Client: The target is a bacterial TNase-like domain-containing protein, with this sequence: MFDTIRGSVSSVIDGDTFDMNISHVGNHNRYKYNSIERVRLADIDKPELNTISGQRSKLLLQLKLLSKEVRCLIQARDEYGRVVAKVHILN

The starting minibinder is: QKLVKFSDEEERFIIRIFKAGLEEAKNEIKKSGGSESEDAAIVKDALKRSARRILSSAGKPNLIDKFDLFIDRIFSDDSSDFVKKLLSF

The predicted pose of the binder on its target:
């Protein structure tokens, strides 16, 4: 069973990475979570930010997620400490 | 051939500009009956008008050229898929 977290998206870093303020953590989670976590979208590889495609991808994610409440299904933490997750917009 | 980079403060203008400009572009496309070849131009022009309006209103007219360049850059390659995604919001 994967961990779950909920919160609001506070900034978008690039086309597959954002920061969120955590408001709720699920029961029986494997990991501990800070008040702010950096999340990487699972199973997605977006172009580098220094390309036009990367800038497009970042902008699209900003328009989709920024200031939204989300629920994340956590697959793992990566070697950089990011939360690797599938993300669902709540409202 | 450099990409435009924004500060954190300038990035907050991007979202305001795009939300307002996309709403205007969607209305214009609805009126015209729209084609994919014309949609990119309609969206690009609406975003530039939105940038000029919002930046001037915020006392930041010195940023208009920077946002115009950004908009030119992100529409400079084949943008048909990008435009479709922008219009889907």
């Amino acid at each position: 069973m994967f961990d779950t977290i909920r919160g609001s998206v506070s900034s978008v870093i690039d086309g597959d990475t954002f920061d969120m303020n955590i408001s709720h953590v699920g029961n029986h989670n494997r990991y501990k979570y800070n008040s702010i976590e950096r999340v990487r979208l699972a199973d997605i590889d977006k172009p580098e930010l220094n390309t036009i495609s990367g800038q497009r991808s970042k902008l699209l994610l900003q328009l989709k997620l920024l200031s939204k409440e989300v629920r994340c299904l956590i697959q793992a933490r990566d070697e950089y400490g990011r939360v690797v997750a599938k993300v669902h917009i709540l409202n | 051939q450099k990409l435009v980079k924004f500060s954190d403060e300038e990035e907050r203008f991007i979202i305001r500009i795009f939300k307002a400009g996309l709403e205007e572009a969607k209305n214009e496309i609805k009126k015209s009956g729209g084609s994919e070849s014309e949609d990119a131009a309609i969206v690009k022009d609406a975003l530039k008008r939105s940038a000029r309006r919002i930046l001037s209103s915020a006392g930041k007219p010195n940023l208009i050229d920077k946002f115009d360049l950004f908009i030119d850059r992100i529409f400079s390659d084949d943008s048909s898929d990008f435009v479709k995604k922008l219009l889907s919001f």

Consultant: All structures and outcomes here are a structural model's predictions, plausible but not verified by measurement.

Client: The first step mutates the binder with E11R/I15V/F89Y. E11 forms a salt bridge with target K58 and a hydrogen bond to target Q62, I15 rests against Q62, and F89 covers target L60, L63 and K64. What happens?

Consultant: Predicted binding is reduced. Y89 keeps those neighbors and adds a hydrogen bond to the L60 backbone, but V15 makes only faint contact, and R11 puts a positive charge beside K58. That repulsion is a plausible cost.

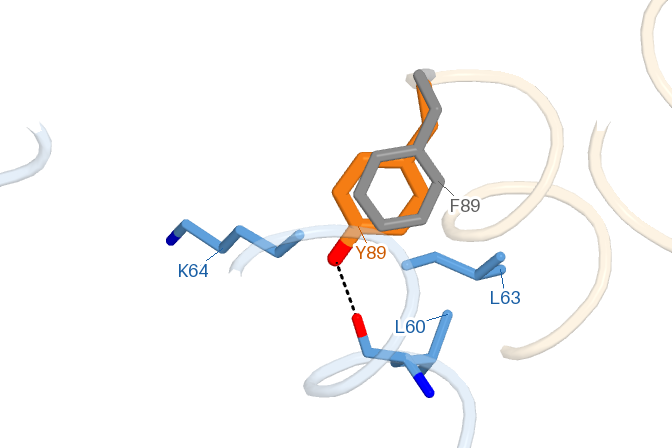
F89Y beside target L60, L63 and K64, with the old side chain gray, the new one orange and target residues blue. Throughout, dashed lines are the polar contacts of just the one model drawn; the text goes by what most predictions agree on, which may be fewer bonds.

Client: What about R73Y/S79A/K85E? R73 grazes target I52, S79 grazes target R56, and K85 lies against L60.

Consultant: The step is predicted to be neutral, so the starting sequence remains the working design. Y73 meets target I52 and Q55 and hydrogen-bonds to the I52 backbone, while binder L3 loses target T51 and I52. Gain and loss may cancel. A79 and E85 keep their predecessors' contacts.

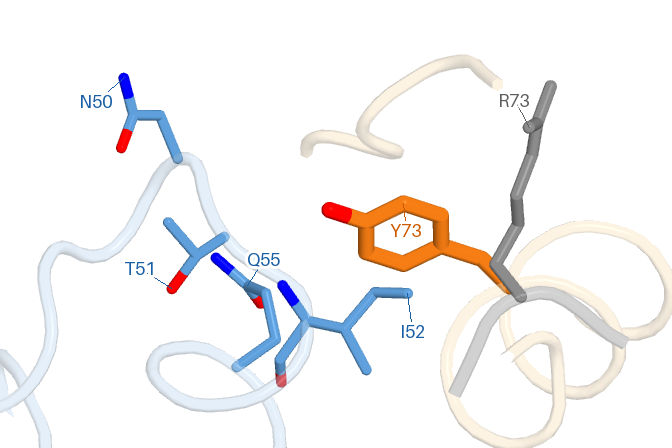
R73Y with target N50, T51, I52 and Q55.

Client: And E11D/F18W/F82Y/F89A? Besides E11 and F89, this changes F18, which touches target L59, and F82, which spans target R56, L59 and L60.

Consultant: It is predicted to impair binding. W18 adds L63 and binder F70 reaches L59, but D11 keeps only the salt bridge, Y82 loses L59, and A89 leaves the interface. Alanine is probably too small to cover the target's leucines.

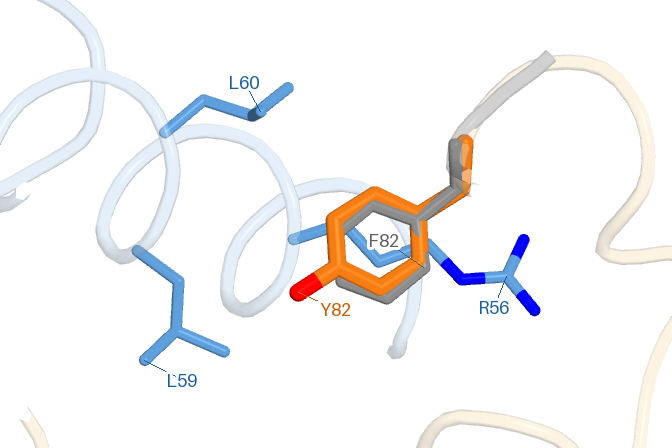
F82Y with target R56, L59 and L60.

Client: Next is L3Q/F70A/S76K/K85P. L3 lies along target N50, T51, I52 and Q55. F70 brushes Q55, S76 brushes I52 and R56, and K85 meets L60.

Consultant: These mutations are predicted to be deleterious. Q3 hydrogen-bonds to Q55 but gives up T51 and I52, and A70 loses contact. K76 gains a backbone hydrogen bond to R56. P85 still touches L60, though proline may disturb the binder's fourth helix.

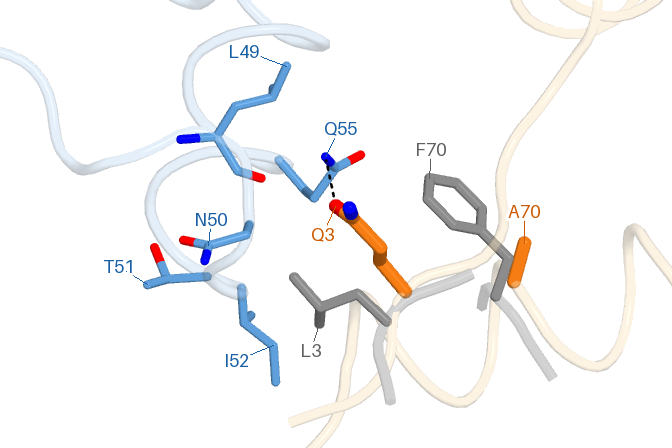
L3Q/F70A with target L49, N50, T51, I52 and Q55.

Client: How does E11L/I15V/R73L/F75E fare? E11 and I15 share target Q62, E11 also pairs with K58, and R73 and F75 lightly touch I52 and R56, respectively.

Consultant: Predicted binding weakens. L11 drops its polar bonds, V15 shifts to target L66, and L73 settles against I52. E75 still only skims R56, while binder F82 loses L59. A charge replacing the ring at 75 may unsettle the binder's own packing.

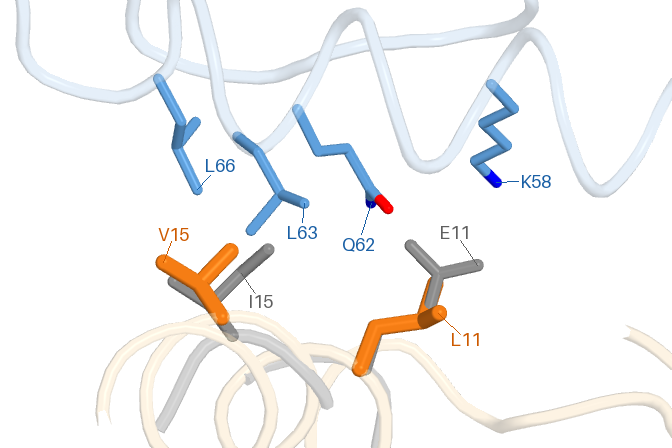
I15V/E11L with target K58, Q62, L63 and L66.

Client: Consider L22F/D78Y/K85V. L22 grazes target L63, D78 has a backbone hydrogen bond to R56, and K85 touches L60.

Consultant: This is predicted to weaken binding. F22 contacts L63, V85 keeps L60, and binder V4 gains a backbone hydrogen bond to Q55. However, Y78 loses the bond to R56, F82 loses L59, and F89 loses L60. Aspartate may help shape the loop that seats the fourth helix.

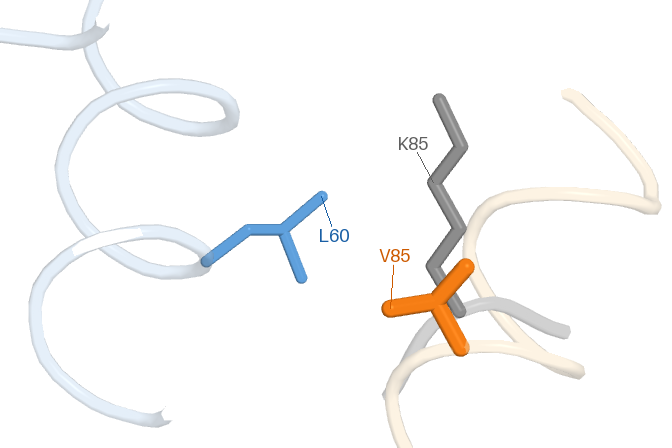
K85V with target L60.

Client: What of F18I/F75W/L86Q? F18 sits against target L59, F75 brushes R56, and L86 rests on L60.

Consultant: It is predicted to be strongly deleterious. I18 touches L59 and L63, W75 reaches L59, Q86 stays by L60, and V4 bonds to Q55. Yet binder D78 loses its bond to R56, F82 loses L59, and K85 loses L60. Bulky tryptophan may displace its neighbors, and polar glutamine seems a poor partner for leucine.

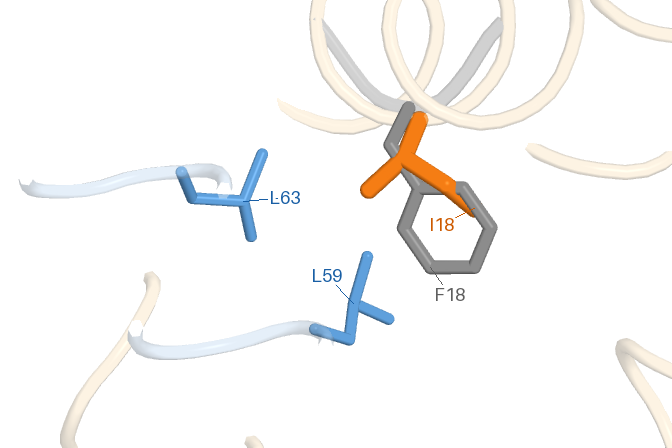
F18I with target L59 and L63.

Client: Then comes I14K/S57A/F89L. I14 skims target L59, S57 has no lasting contact with the target, and F89 covers L60, L63 and K64.

Consultant: Predicted binding is improved, and this becomes the working design. K14 lies against L59 and hydrogen-bonds to Q62, which suits a long carbon chain with a polar tip. L89 touches just L63, and A57 stays out of the interface. K14 is a plausible contributor, but no mutation is isolated.

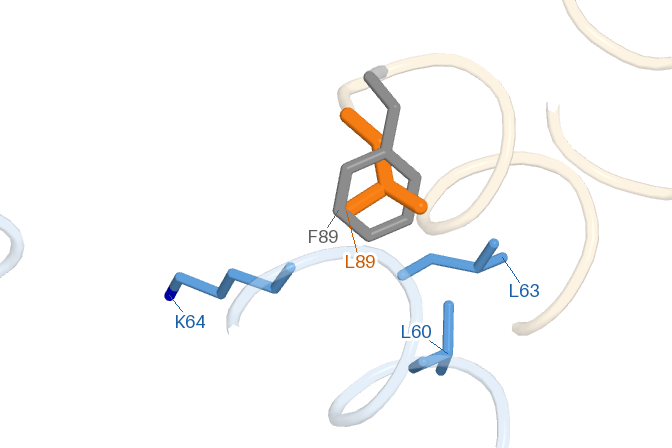
F89L with target L60, L63 and K64.

Client: On that design, what does I15V/K19R/S80I do? I15 now contacts target Q62 and L66, K19 grazes L63, and S80 makes no persistent contact.

Consultant: Predicted binding is essentially unchanged, and the working design stays. V15 keeps both contacts, and I80 adds none. R19 hydrogen-bonds to the backbones of L63 and L66, but repulsion from nearby target K68 may offset that.

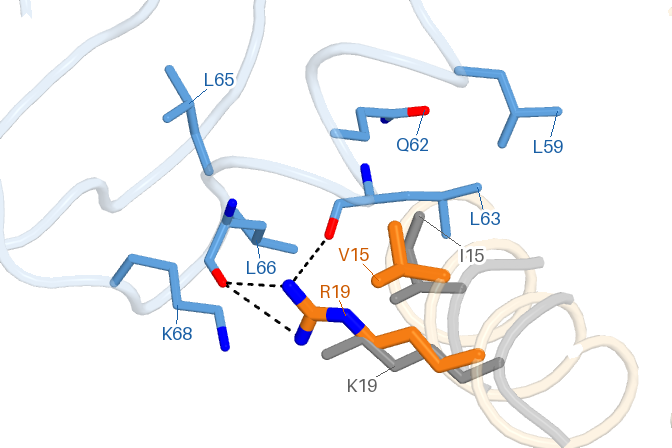
I15V/K19R with target L59, Q62, L63, L65, L66 and K68.

Client: And I74M/S79K/F82E? I74 touches target Q55 and R56, with a backbone hydrogen bond to R56. S79 brushes R56, and F82 now meets R56 and L60.

Consultant: The combination is predicted to impair binding. M74 adds L59 and binder D77 gains a salt bridge with R56, but K79 loses contact, D78 loses its hydrogen bond, and E82 gives up L60. A charged group probably cannot replace a ring on this nonpolar surface.

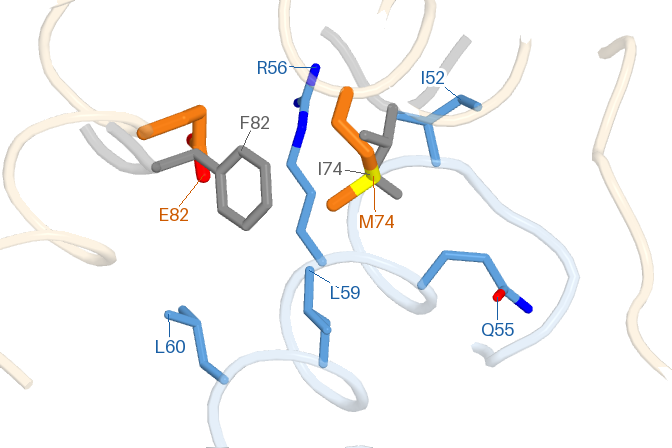
I74M/F82E with target I52, Q55, R56, L59 and L60.

Client: How about E11D/F18L/S79T/K85R? E11 bonds to target K58 and Q62, F18 covers L59 and L63, and S79 skims R56. K85 touches L60, near the target's positive K46.

Consultant: Predicted binding is reduced. D11 keeps only the Q62 bond, while L18, T79 and R85 touch the same residues as before. Elsewhere in the binder, F70 gains L59, but L3 loses T51 and I74 loses its packing against Q55 and R56. Smaller side chains may shift the fit, though the cause is unclear.

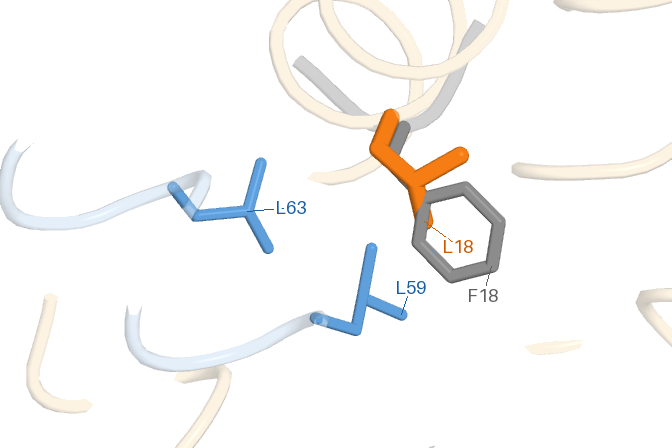
F18L with target L59 and L63.

Client: Now L3P/E11I/I74M/K85E. L3 contacts target N50, T51 and I52, E11 bonds to K58 and Q62, I74 meets Q55 and R56, and K85 sits on L60 near K46.

Consultant: This is predicted to strengthen binding, and all four mutations enter the working design. P3 meets target L49 and Q55, and binder Q1 gains a backbone hydrogen bond to Q55. M74 and binder F70 both reach L59. E85 keeps L60 without the repulsion from K46, although binder K19 now sits near K68. I11 only grazes Q62 and L66, so the salt bridge is dispensable here. Fuller coverage of L59 may help, but I74M and K85E each appear in an earlier step without a gain.

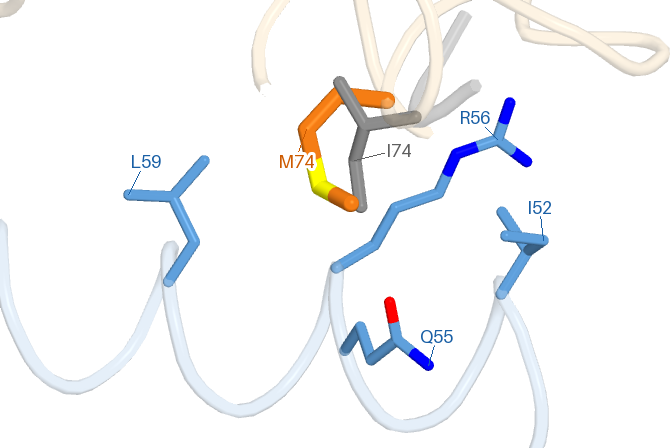
I74M with target I52, Q55, R56 and L59.

Client: What follows from K19D/E85L/L89E? K19 is near target K68, E85 touches L60, and L89 now contacts L63 and K64.

Consultant: The step is predicted to be deleterious. D19 removes the repulsion but gains no contact, and L85 keeps L60. E89 abandons L63 and only brushes K64, while binder R73 loses I52. Losing nonpolar cover over L63 is a likely cost.

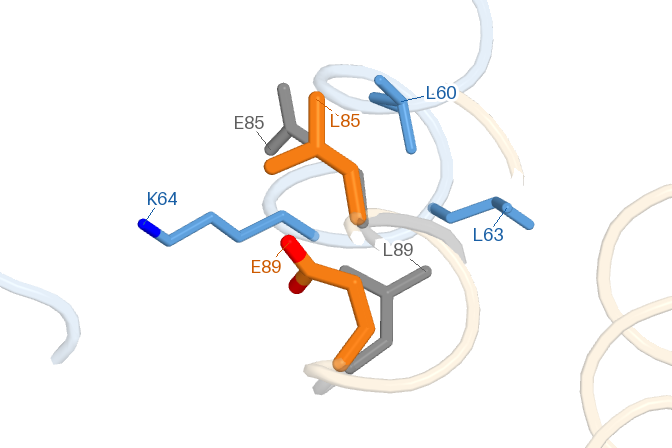
E85L/L89E with target L60, L63 and K64.

Client: And I11L/D78E/F82V? I11 skims target Q62 and L66, D78 has its backbone bond to R56, and F82 spans R56, L59 and L60.

Consultant: Predicted binding falls sharply. L11 meets L66 and D77 pairs with R56, but E78 leaves the interface and V82 loses both leucines. Binder Q1, P3 and R73 also lose Q55, L49 and I52, respectively. Valine seems too short to bridge the patch, and the loop may need aspartate at 78.

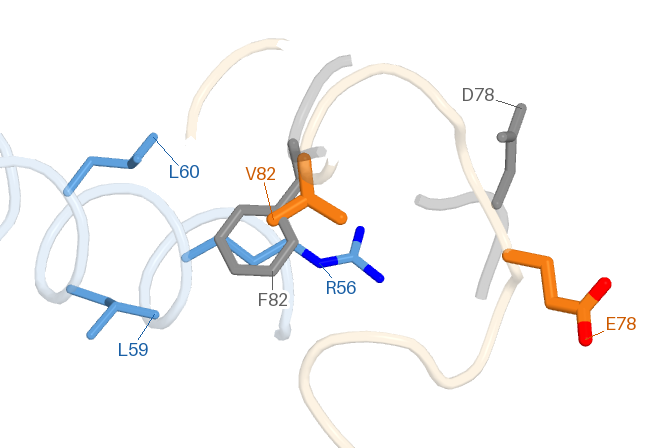
F82V/D78E with target R56, L59 and L60.

Client: What about Q1N/K14E/R73M/E85Y? Q1 has a backbone bond to target Q55, K14 engages L59 and Q62, R73 rests on I52, and E85 on L60.

Consultant: It is predicted to impair binding severely. Y85 adds target E48 and I52, but N1 detaches, E14 loses the Q62 bond, M73 merely brushes Q55, and P3 loses L49. These scattered losses probably outweigh the tyrosine's wider reach.

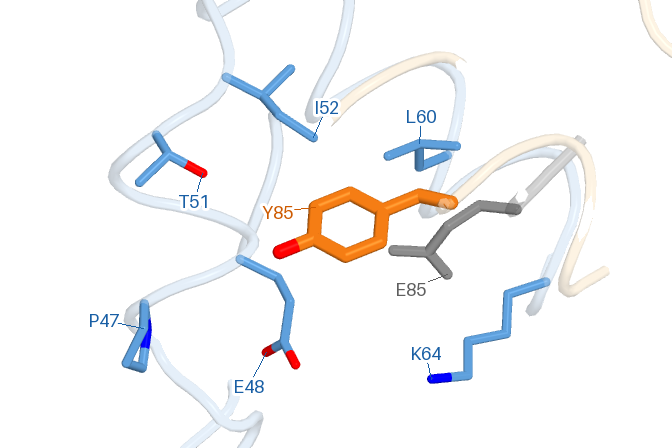
E85Y with target P47, E48, T51, I52, L60 and K64.

Client: And Q1F/R73S/M74Y? Q1 bonds to target Q55, R73 touches I52, and M74 contacts Q55, R56 and L59, with a backbone bond to R56.

Consultant: Predicted binding weakens. F1 trades its bond for packing against I52 and Q55, and Y74 adds I52 and a hydrogen bond to Q55. But S73 only skims I52, P3 loses L49, and D77 loses its backbone bond to R56. The new rings may crowd their neighbors out of position.

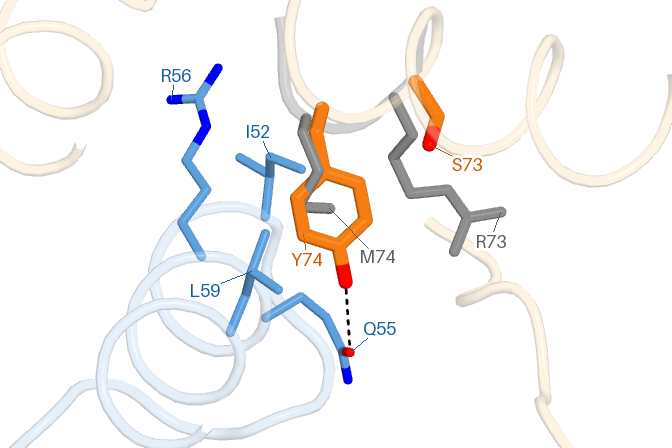
M74Y/R73S with target I52, Q55, R56 and L59.

Client: Which design is best overall?

Consultant: The one carrying L3P/E11I/I14K/S57A/I74M/K85E/F89L. It has a confidently modelled interface and is predicted to bind better than the start: QKPVKFSDEEIRFKIRIFKAGLEEAKNEIKKSGGSESEDAAIVKDALKRSARRILSAAGKPNLIDKFDLFIDRMFSDDSSDFVKELLSL

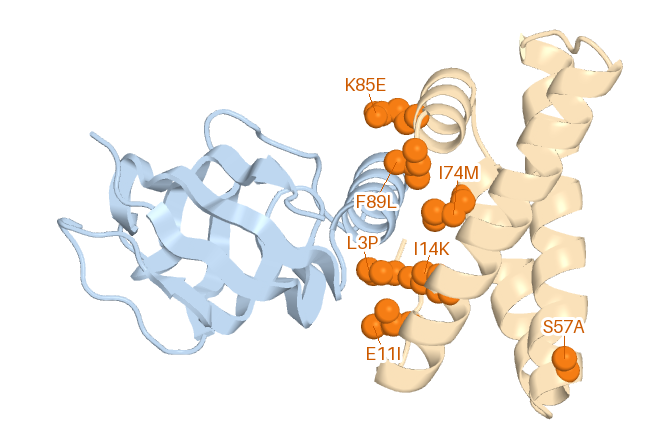
The final complex, with the target pale blue, the binder pale orange and side chains that differ from the start as orange spheres.

Client: What does this target want from a binder?

Consultant: The predictions favor nonpolar cover over target L59, L60 and L63, supplied by binder F18, F70, M74, F82, L86 and L89, with I15 extending it to target L66. Around that patch they favor hydrogen bonds: backbone bonds from binder Q1 to target Q55 and from M74, D77 and D78 to target R56, plus lysine at binder 14 reaching target Q62. Binder P3 and R73 cover target L49 and I52.

Since mutations always come in groups, single-position preferences are inferences. The predictions favor keeping phenylalanine at binder 18, 75 and 82 and aspartate at 78, and avoiding small or charged residues at 82 and 89, a polar one at 86, and positive charge facing target K58 or K46. Added contacts tend not to improve predicted binding when existing ones on R56 and the leucines are lost.